# Mutating a minibinder against a Sphingomonas peptidase M16 protein

The target is a peptidase M16 C-terminal domain-containing protein from Sphingomonas.

Target sequence: MRTHTGPENQAAAVIAWPTAGGIDQIAESRRLDLLARVFSDRLFERLRQAAGASYSPNVSSQWPVGMTTGGRMIAIGQVAPDKVGFFFEIARKIAAELVSQPIPADELDRIRKPMGQYIMRVSTASQFWLQQLGGATYDPRRFDATQRIASDLIATTPADLQATAAKWLRPDKDWTMAVVPAAPAAAPKK

Starting binder sequence: VDEEDEALAAEVFEMLADNDGVYKVEWNSSDGDDDDDFSGVYDLEEDEEEFLEAVAAFLSKFSRR

Modelled complex:
């Protein structure tokens, strides 16, 4: 039965893929950051065109440096309750497309330029370095890795992102969460 | 459960917080591992802390894979 309750009630939908962590493979985290931005733009455009606006869809990548596991690529969006399944379908389709086809170079350039400009600007700030070097734990590899962020972004190609997508956005490894309004108790008809 | 898990749980809560009511949380793994599946029901006004903990636990449990 098709039902559209309108904008009064919303649901939250989350789909995620596990990635990894740690300093040894931290260059991969930079490719995942770029990939997340491409994914986020595609998800927003598809949801806007096909089902009306999803309110604030976003895809991000998290890569814990202090652990070798625990990272994830995670897509989250606010959708009508009857669009939760559609959210997951579109996200899985975008993930499959990122695996099967390299990103056009102009799309990658549009994503990379603002990220690179931001990294170049903040790399001179002490607050950024405090955040990247973290707490009381000293690891000289963190300093070296942080210095390479901009060059890692610049060096990334469409083929690199396709390979990263194939490695991590595997169709049998996603995990979903839906937070939907519970059905109201049965009420008399009006 | 780490700071990022809690921040994402708060983001989910904020998407829904203007609506009074009871919400069902469901999560599923695509590889069919039953230990990862969960459902729970929360009143976002009365059970805010339980809701936030449940969503953050989802994210933390997923990370162990």

All structures and outcomes here come from computation rather than measurement.

## D36E and F58R

This variant's affinity for the target is estimated to be close to that of the starting design. Binder position 36 lies in a loop and position 58 in helix 2, and neither keeps a steady contact with the target before or after mutation. That probably explains why even the exchange of an aromatic ring for a charged group is tolerated. The starting sequence remains the working design.

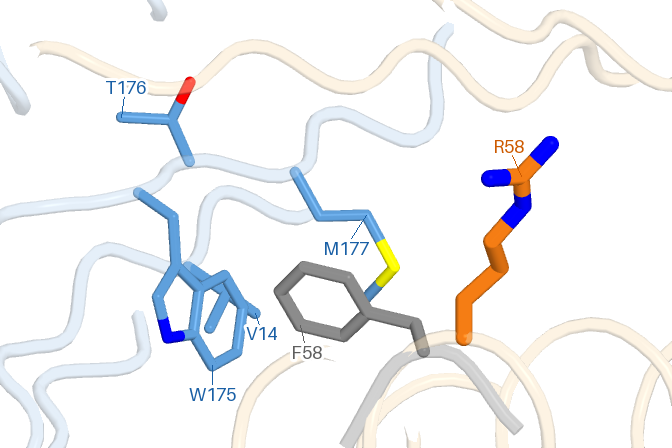
F58R with target V14, W175, T176 and M177, showing the old side chain in gray, the new one in orange and target residues in blue. These views use one predicted model apiece and draw its polar contacts as dashes; the text goes by what most predictions agree on, which may be fewer bonds.

## E4A and N28T

Consider E4A with N28T, which tends to leave predicted binding alone. In helix 1, binder E4 rests against target Q62, which alanine hardly reaches. In strand 1, threonine keeps the backbone hydrogen bond that asparagine makes with target T176, as expected of a bond that uses no side-chain atoms. Neither mutation is kept.

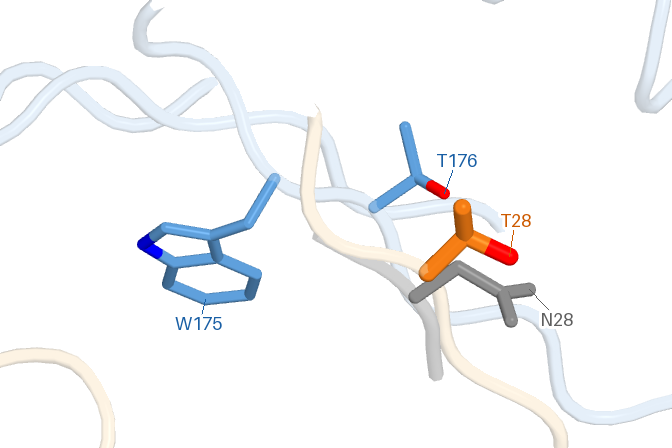
N28T beside target W175 and T176.

## N19Q and L59A

Carrying N19Q and L59A, the modelled complex appears more stable than that of the working design. Binder loop residue N19 only grazes the target, whereas glutamine, one methylene longer, lies against target N9 and Q10 and hydrogen bonds to the Q10 backbone. In helix 2, L59A gives up a backbone hydrogen bond to target R72. The added reach is a plausible benefit, but the two effects cannot be separated here. Both mutations enter the working design.

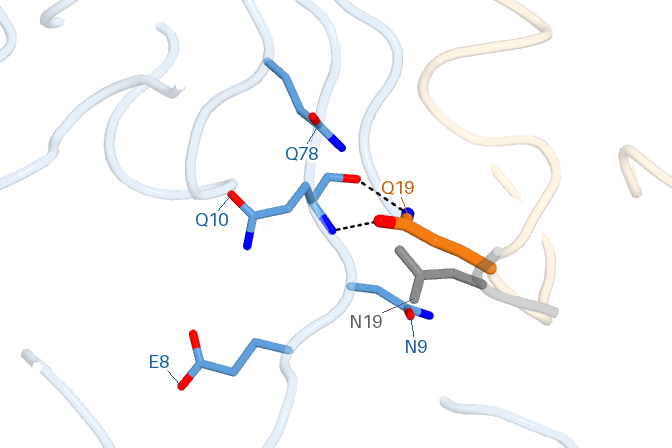
N19Q with target E8, N9, Q10 and Q78.

## V55T and F62H

For the V55T and F62H variant, the computed affinity holds steady. Both helix 2 positions keep their partners: residue 55 touches target M177, and residue 62 touches target W175. Threonine is branched like valine and histidine is flat like phenylalanine, which suggests that some polarity is acceptable when shape is preserved. The working design is unchanged.

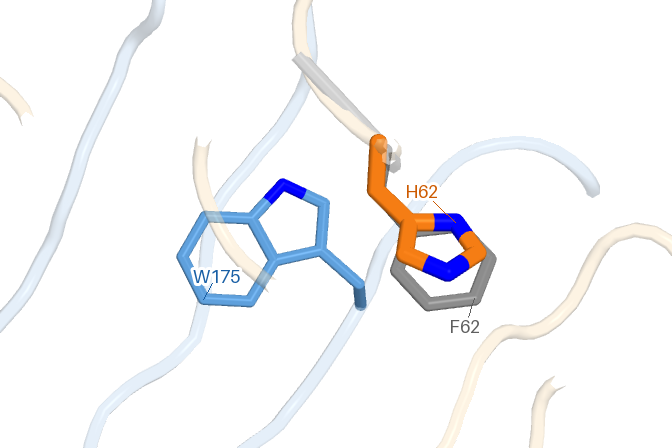
F62H next to target W175.

## E4K and D31L

With E4K and D31L, predicted binding persists unchanged. Binder K4 retains the contact with target Q62 and hydrogen bonds to the backbone of target G70, but brings a positive charge close to target R72. In the binder loop, D31L trades a backbone hydrogen bond with target D172 for packing against D172 and K173. Gains and costs may cancel, and the pair is set aside.

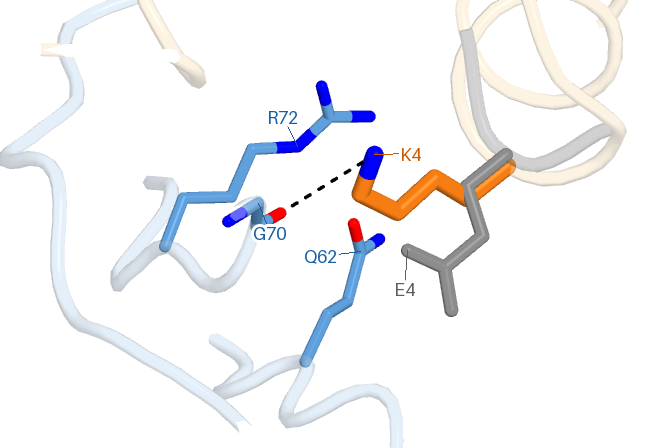
E4K with target Q62, G70 and R72.

## Q19N and V55I

Under Q19N and V55I, predicted affinity for the target stays level. Restoring asparagine removes the hydrogen bond to target Q10, while isoleucine meets target M177 as valine does. This result cautions against crediting the earlier gain to glutamine alone: L59A may have contributed, or I55 may compensate here. The working design keeps Q19 and V55.

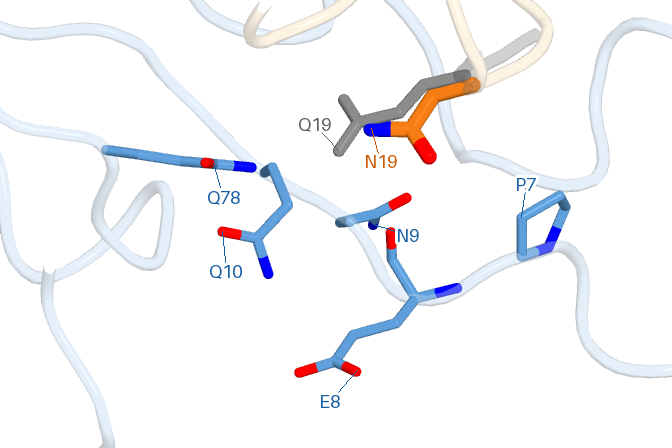
Q19N with target P7 through Q10 and Q78.

## M15S and V25N

This variant's affinity is estimated to be far lower than that of the working design. Beforehand, M15 in binder helix 1 covers target I76 and G77, and V25 in strand 1 sits against target M177 and V179. The variant cannot be placed reliably on the target, so its contacts are unknown. Polar side chains probably serve these greasy surfaces poorly, although either mutation could dominate the loss. Both are discarded.

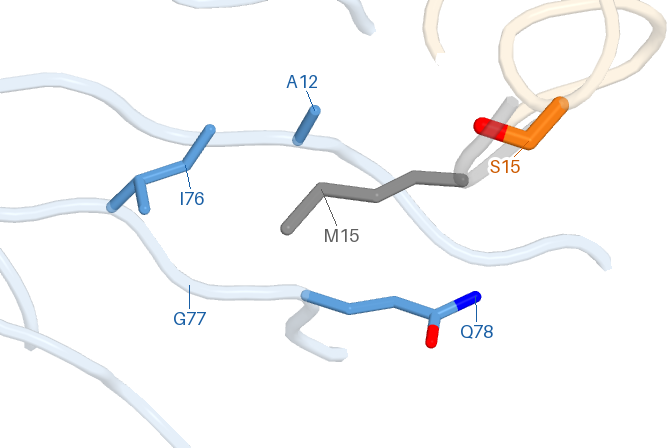
M15S, with the variant laid onto the earlier design's pose, near target A12, I76, G77 and Q78.

## S30P and S63A

Consider S30P with S63A, which has little effect on modelled binding. In strand 1, binder S30 hydrogen bonds to the target backbone from P171 to D174. Proline has neither a hydroxyl nor an amide hydrogen, and instead leans on target K173, D174 and W175. In helix 2, S63A removes a hydrogen bond to target R72. These bonds seem dispensable in this pose, or else the new packing offsets them. Neither mutation is retained.

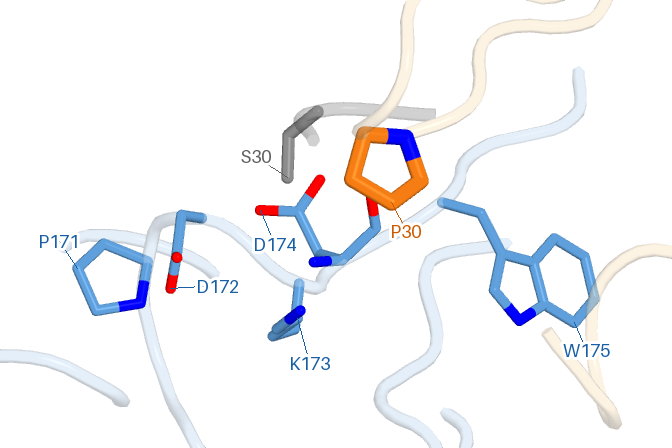
S30P alongside target P171 through W175.

## W27L and N28H

Carrying W27L and N28H, the complex is predicted to be more stable than that of the working design. Within strand 1, leucine meets target M177 as tryptophan does, and histidine preserves the backbone pairing with target T176. Binder S63 gains a contact with target G70, but the contacts offer no clear explanation for the improvement. Both mutations are carried forward.

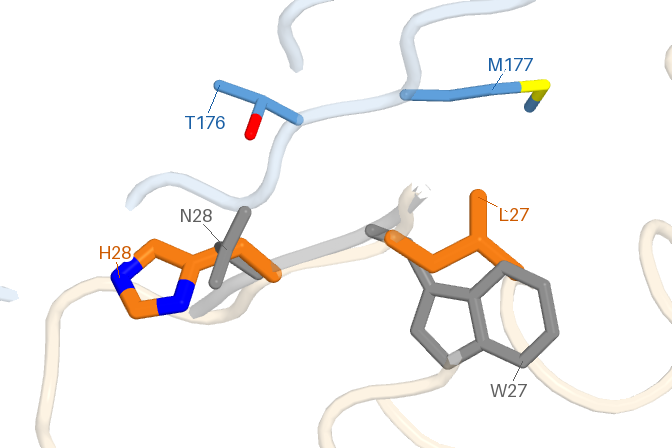
W27L and N28H beside target T176 and M177.

## K24R and H28S

For the K24R and H28S variant, the predicted affinity improves. The binder shifts, and strand 1 pairs two residues farther along the target. The backbone partner of binder position 24 moves from target V180 to A182, and that of position 28 from target T176 to A178. The arginine, a long hydrogen bond donor, also bonds to the backbone of target A183.

Elsewhere, binder V12, L16 and V22 gain contacts with target V179, P181 and N9, respectively, while some others lapse. The benefit may therefore come from the new alignment as a whole. Both mutations join the working design.

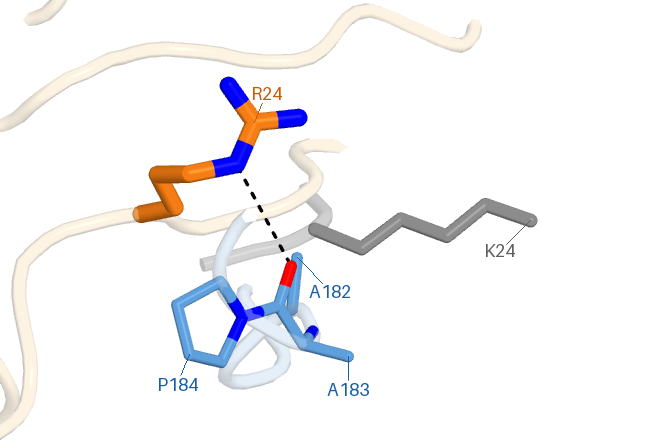
K24R, with the old binder laid onto the new pose, near target A182, A183 and P184.

## M15W and S30D

With M15W and S30D, computed binding deteriorates sharply. The tryptophan still reaches target I76 and Q78 but lacks methionine's contact with target A12. Binder position 30 loses its backbone pairing with target T176 and lies against target D172. The pose shifts, separating binder L16 from target P181. A bulky ring and the meeting of two acidic residues are both possible causes. The pair is dropped.

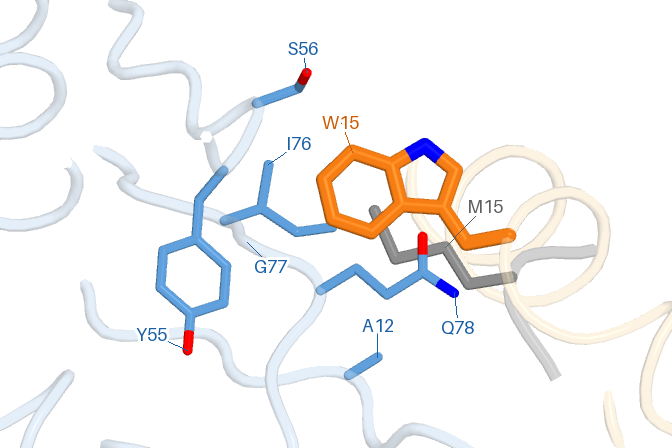
M15W among target A12, Y55, S56, I76, G77 and Q78.

## F51V and F62W

Under F51V and F62W, predicted affinity goes down steeply. In helix 2, binder F51 reaches target V179, whereas the shorter valine has no lasting target contact. The larger ring at position 62 spreads from target W175 onto K173 and D174, and the binder moves. Lost hydrophobic packing at one site, extra bulk at the other, or both may be responsible. The working design keeps its phenylalanines.

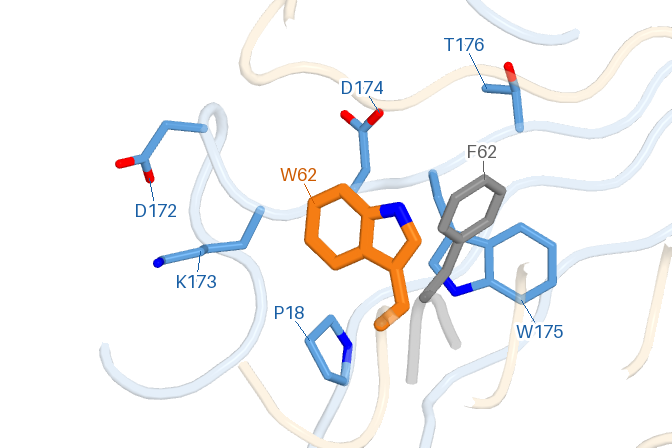
F62W with target P18 and D172 through T176.

## V22S and L27W

This variant's affinity is estimated to be lower than that of the working design. Binder loop residue V22 nestles against target N9 and P181, while serine instead pairs through its backbone with target A182, which binder R24 releases. Tryptophan at position 27 engages target M177 more fully than leucine does, but the pose shifts. Closer packing at one site apparently fails to repay the losses along the strand, and neither mutation is adopted.

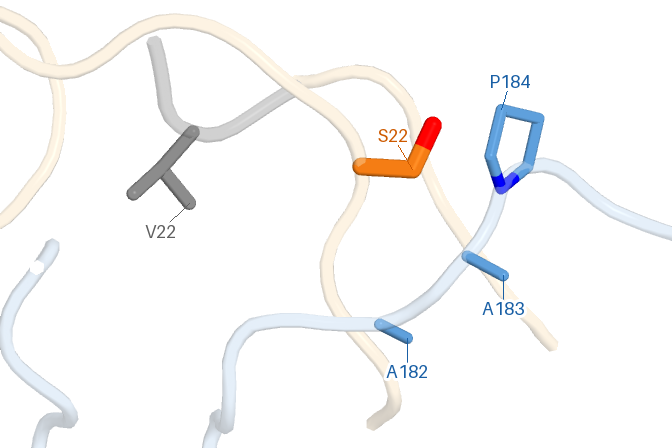
V22S, with the old binder laid onto the new pose, near target A182, A183 and P184.

## L8W and L27A

Consider L8W with L27A, which greatly worsens predicted binding. In helix 1, binder L8 fits against target I74 and I76. Tryptophan lies instead on target W175 and M177 in a displaced pose, and alanine loses the light contacts of binder L27. The large ring may not fit the leucine's site, although trimming position 27 could also matter. The working design stands.

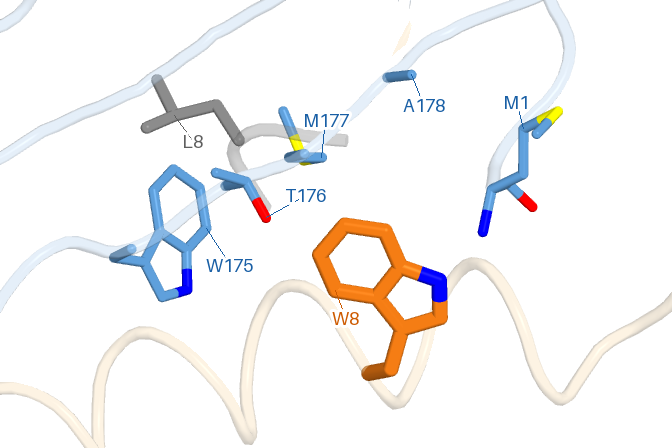
L8W, with the old binder laid onto the new pose, near target M1 and W175 through A178.

## L8E and V55K

Carrying L8E and V55K, the modelled complex appears far less stable than that of the working design. The mutations put charges where binder L8 meets target I74 and I76 and where binder V55 meets target M177. No dependable arrangement of the complex emerges. A likely reason is the cost of stripping water from charged groups to place them on nonpolar surfaces. Neither mutation is kept.

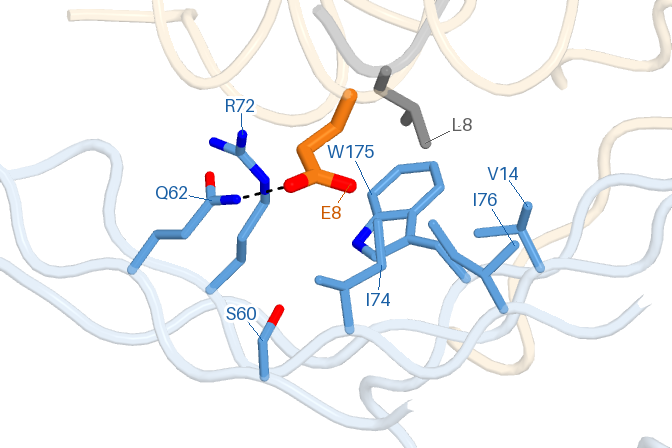
L8E with target V14, Q62, R72, I74, I76 and W175.

## S29P and S63D

For the S29P and S63D variant, the computed affinity declines. Aspartate turns the hydrogen bond between binder position 63 and target R72 into a salt bridge, ordinarily a favorable pairing. However, strand 1 position 29 moves from target M177 to W175, and binder L16 and V22 lose their contacts with target P181 and N9. Proline's restricted backbone may disturb the strand, but its effect is not isolated. The pair is not carried forward.

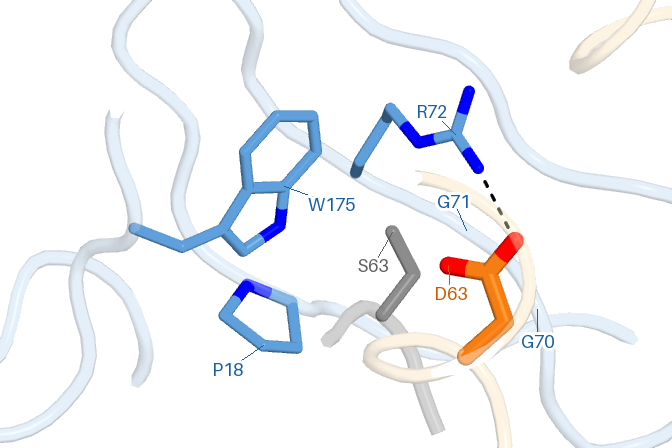
S63D with target P18, G70, G71, R72 and W175.

## L8R and S28G

With L8R and S28G, predicted binding deteriorates greatly. Arginine keeps leucine's contact with target I74 but loses I76. Glycine pairs with target T176 in place of A178, a return to the earlier alignment at this position. A charge on the hydrophobic patch and a more flexible strand could each contribute. Both mutations are rejected.

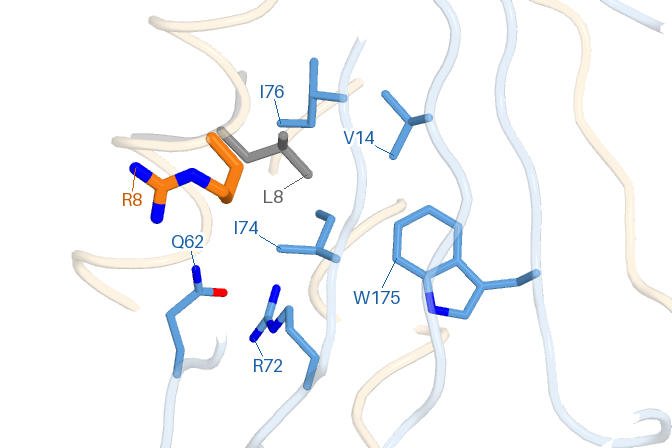
L8R with target V14, Q62, R72, I74, I76 and W175.

## The resulting design

The best design overall has this sequence: VDEEDEALAAEVFEMLADQDGVYRVELSSSDGDDDDDFSGVYDLEEDEEEFLEAVAAFASKFSRR

It differs from the start by N19Q, K24R, W27L, N28S and L59A. It is predicted to bind far better than the starting design, and its interface is modelled with confidence.

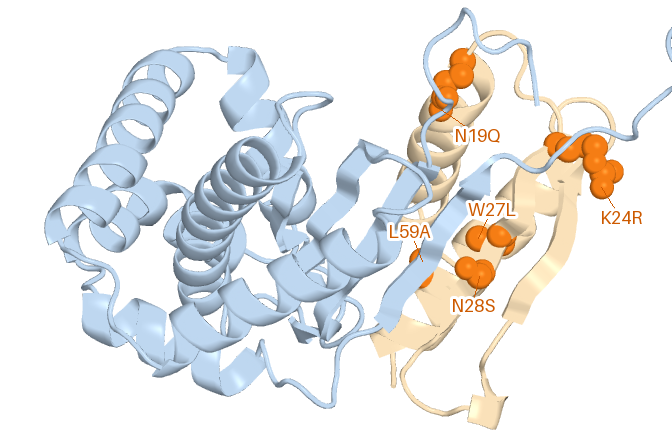
The whole final complex, with the target in pale blue, the binder in pale orange and side chains that differ from the start as orange spheres.

## What this target wants from a binder

The predictions favor hydrophobic side chains over the target's strands. Binder L8 and M15 cover target I74 and I76; binder V12, L16, V25 and F51 gather around target V179; binder V55 and F58 meet target M177; and binder A59 and F62 meet target W175. Medium-sized nonpolar residues seem best at positions 8 and 15, since every variant with a charged, small polar or bulky replacement there fares far worse, though always alongside a second mutation.

They also favor a binder strand whose backbone at R24, E26, S28 and S30 pairs with target A182, V180, A178 and T176, with leucine at binder position 27 and with binder L16 and V22 against target P181. Polar contacts complete the interface: binder D5 and S63 with target R72, and binder Q19 with target Q10. Binder positions 4, 19 and 63 appear tolerant of change, at least in the earlier alignment.

The changes to avoid, on these predictions, are those that put charges on the hydrophobic surface, greatly shrink or enlarge the side chains covering it, or pull the strand out of alignment, even when they add an attractive local contact.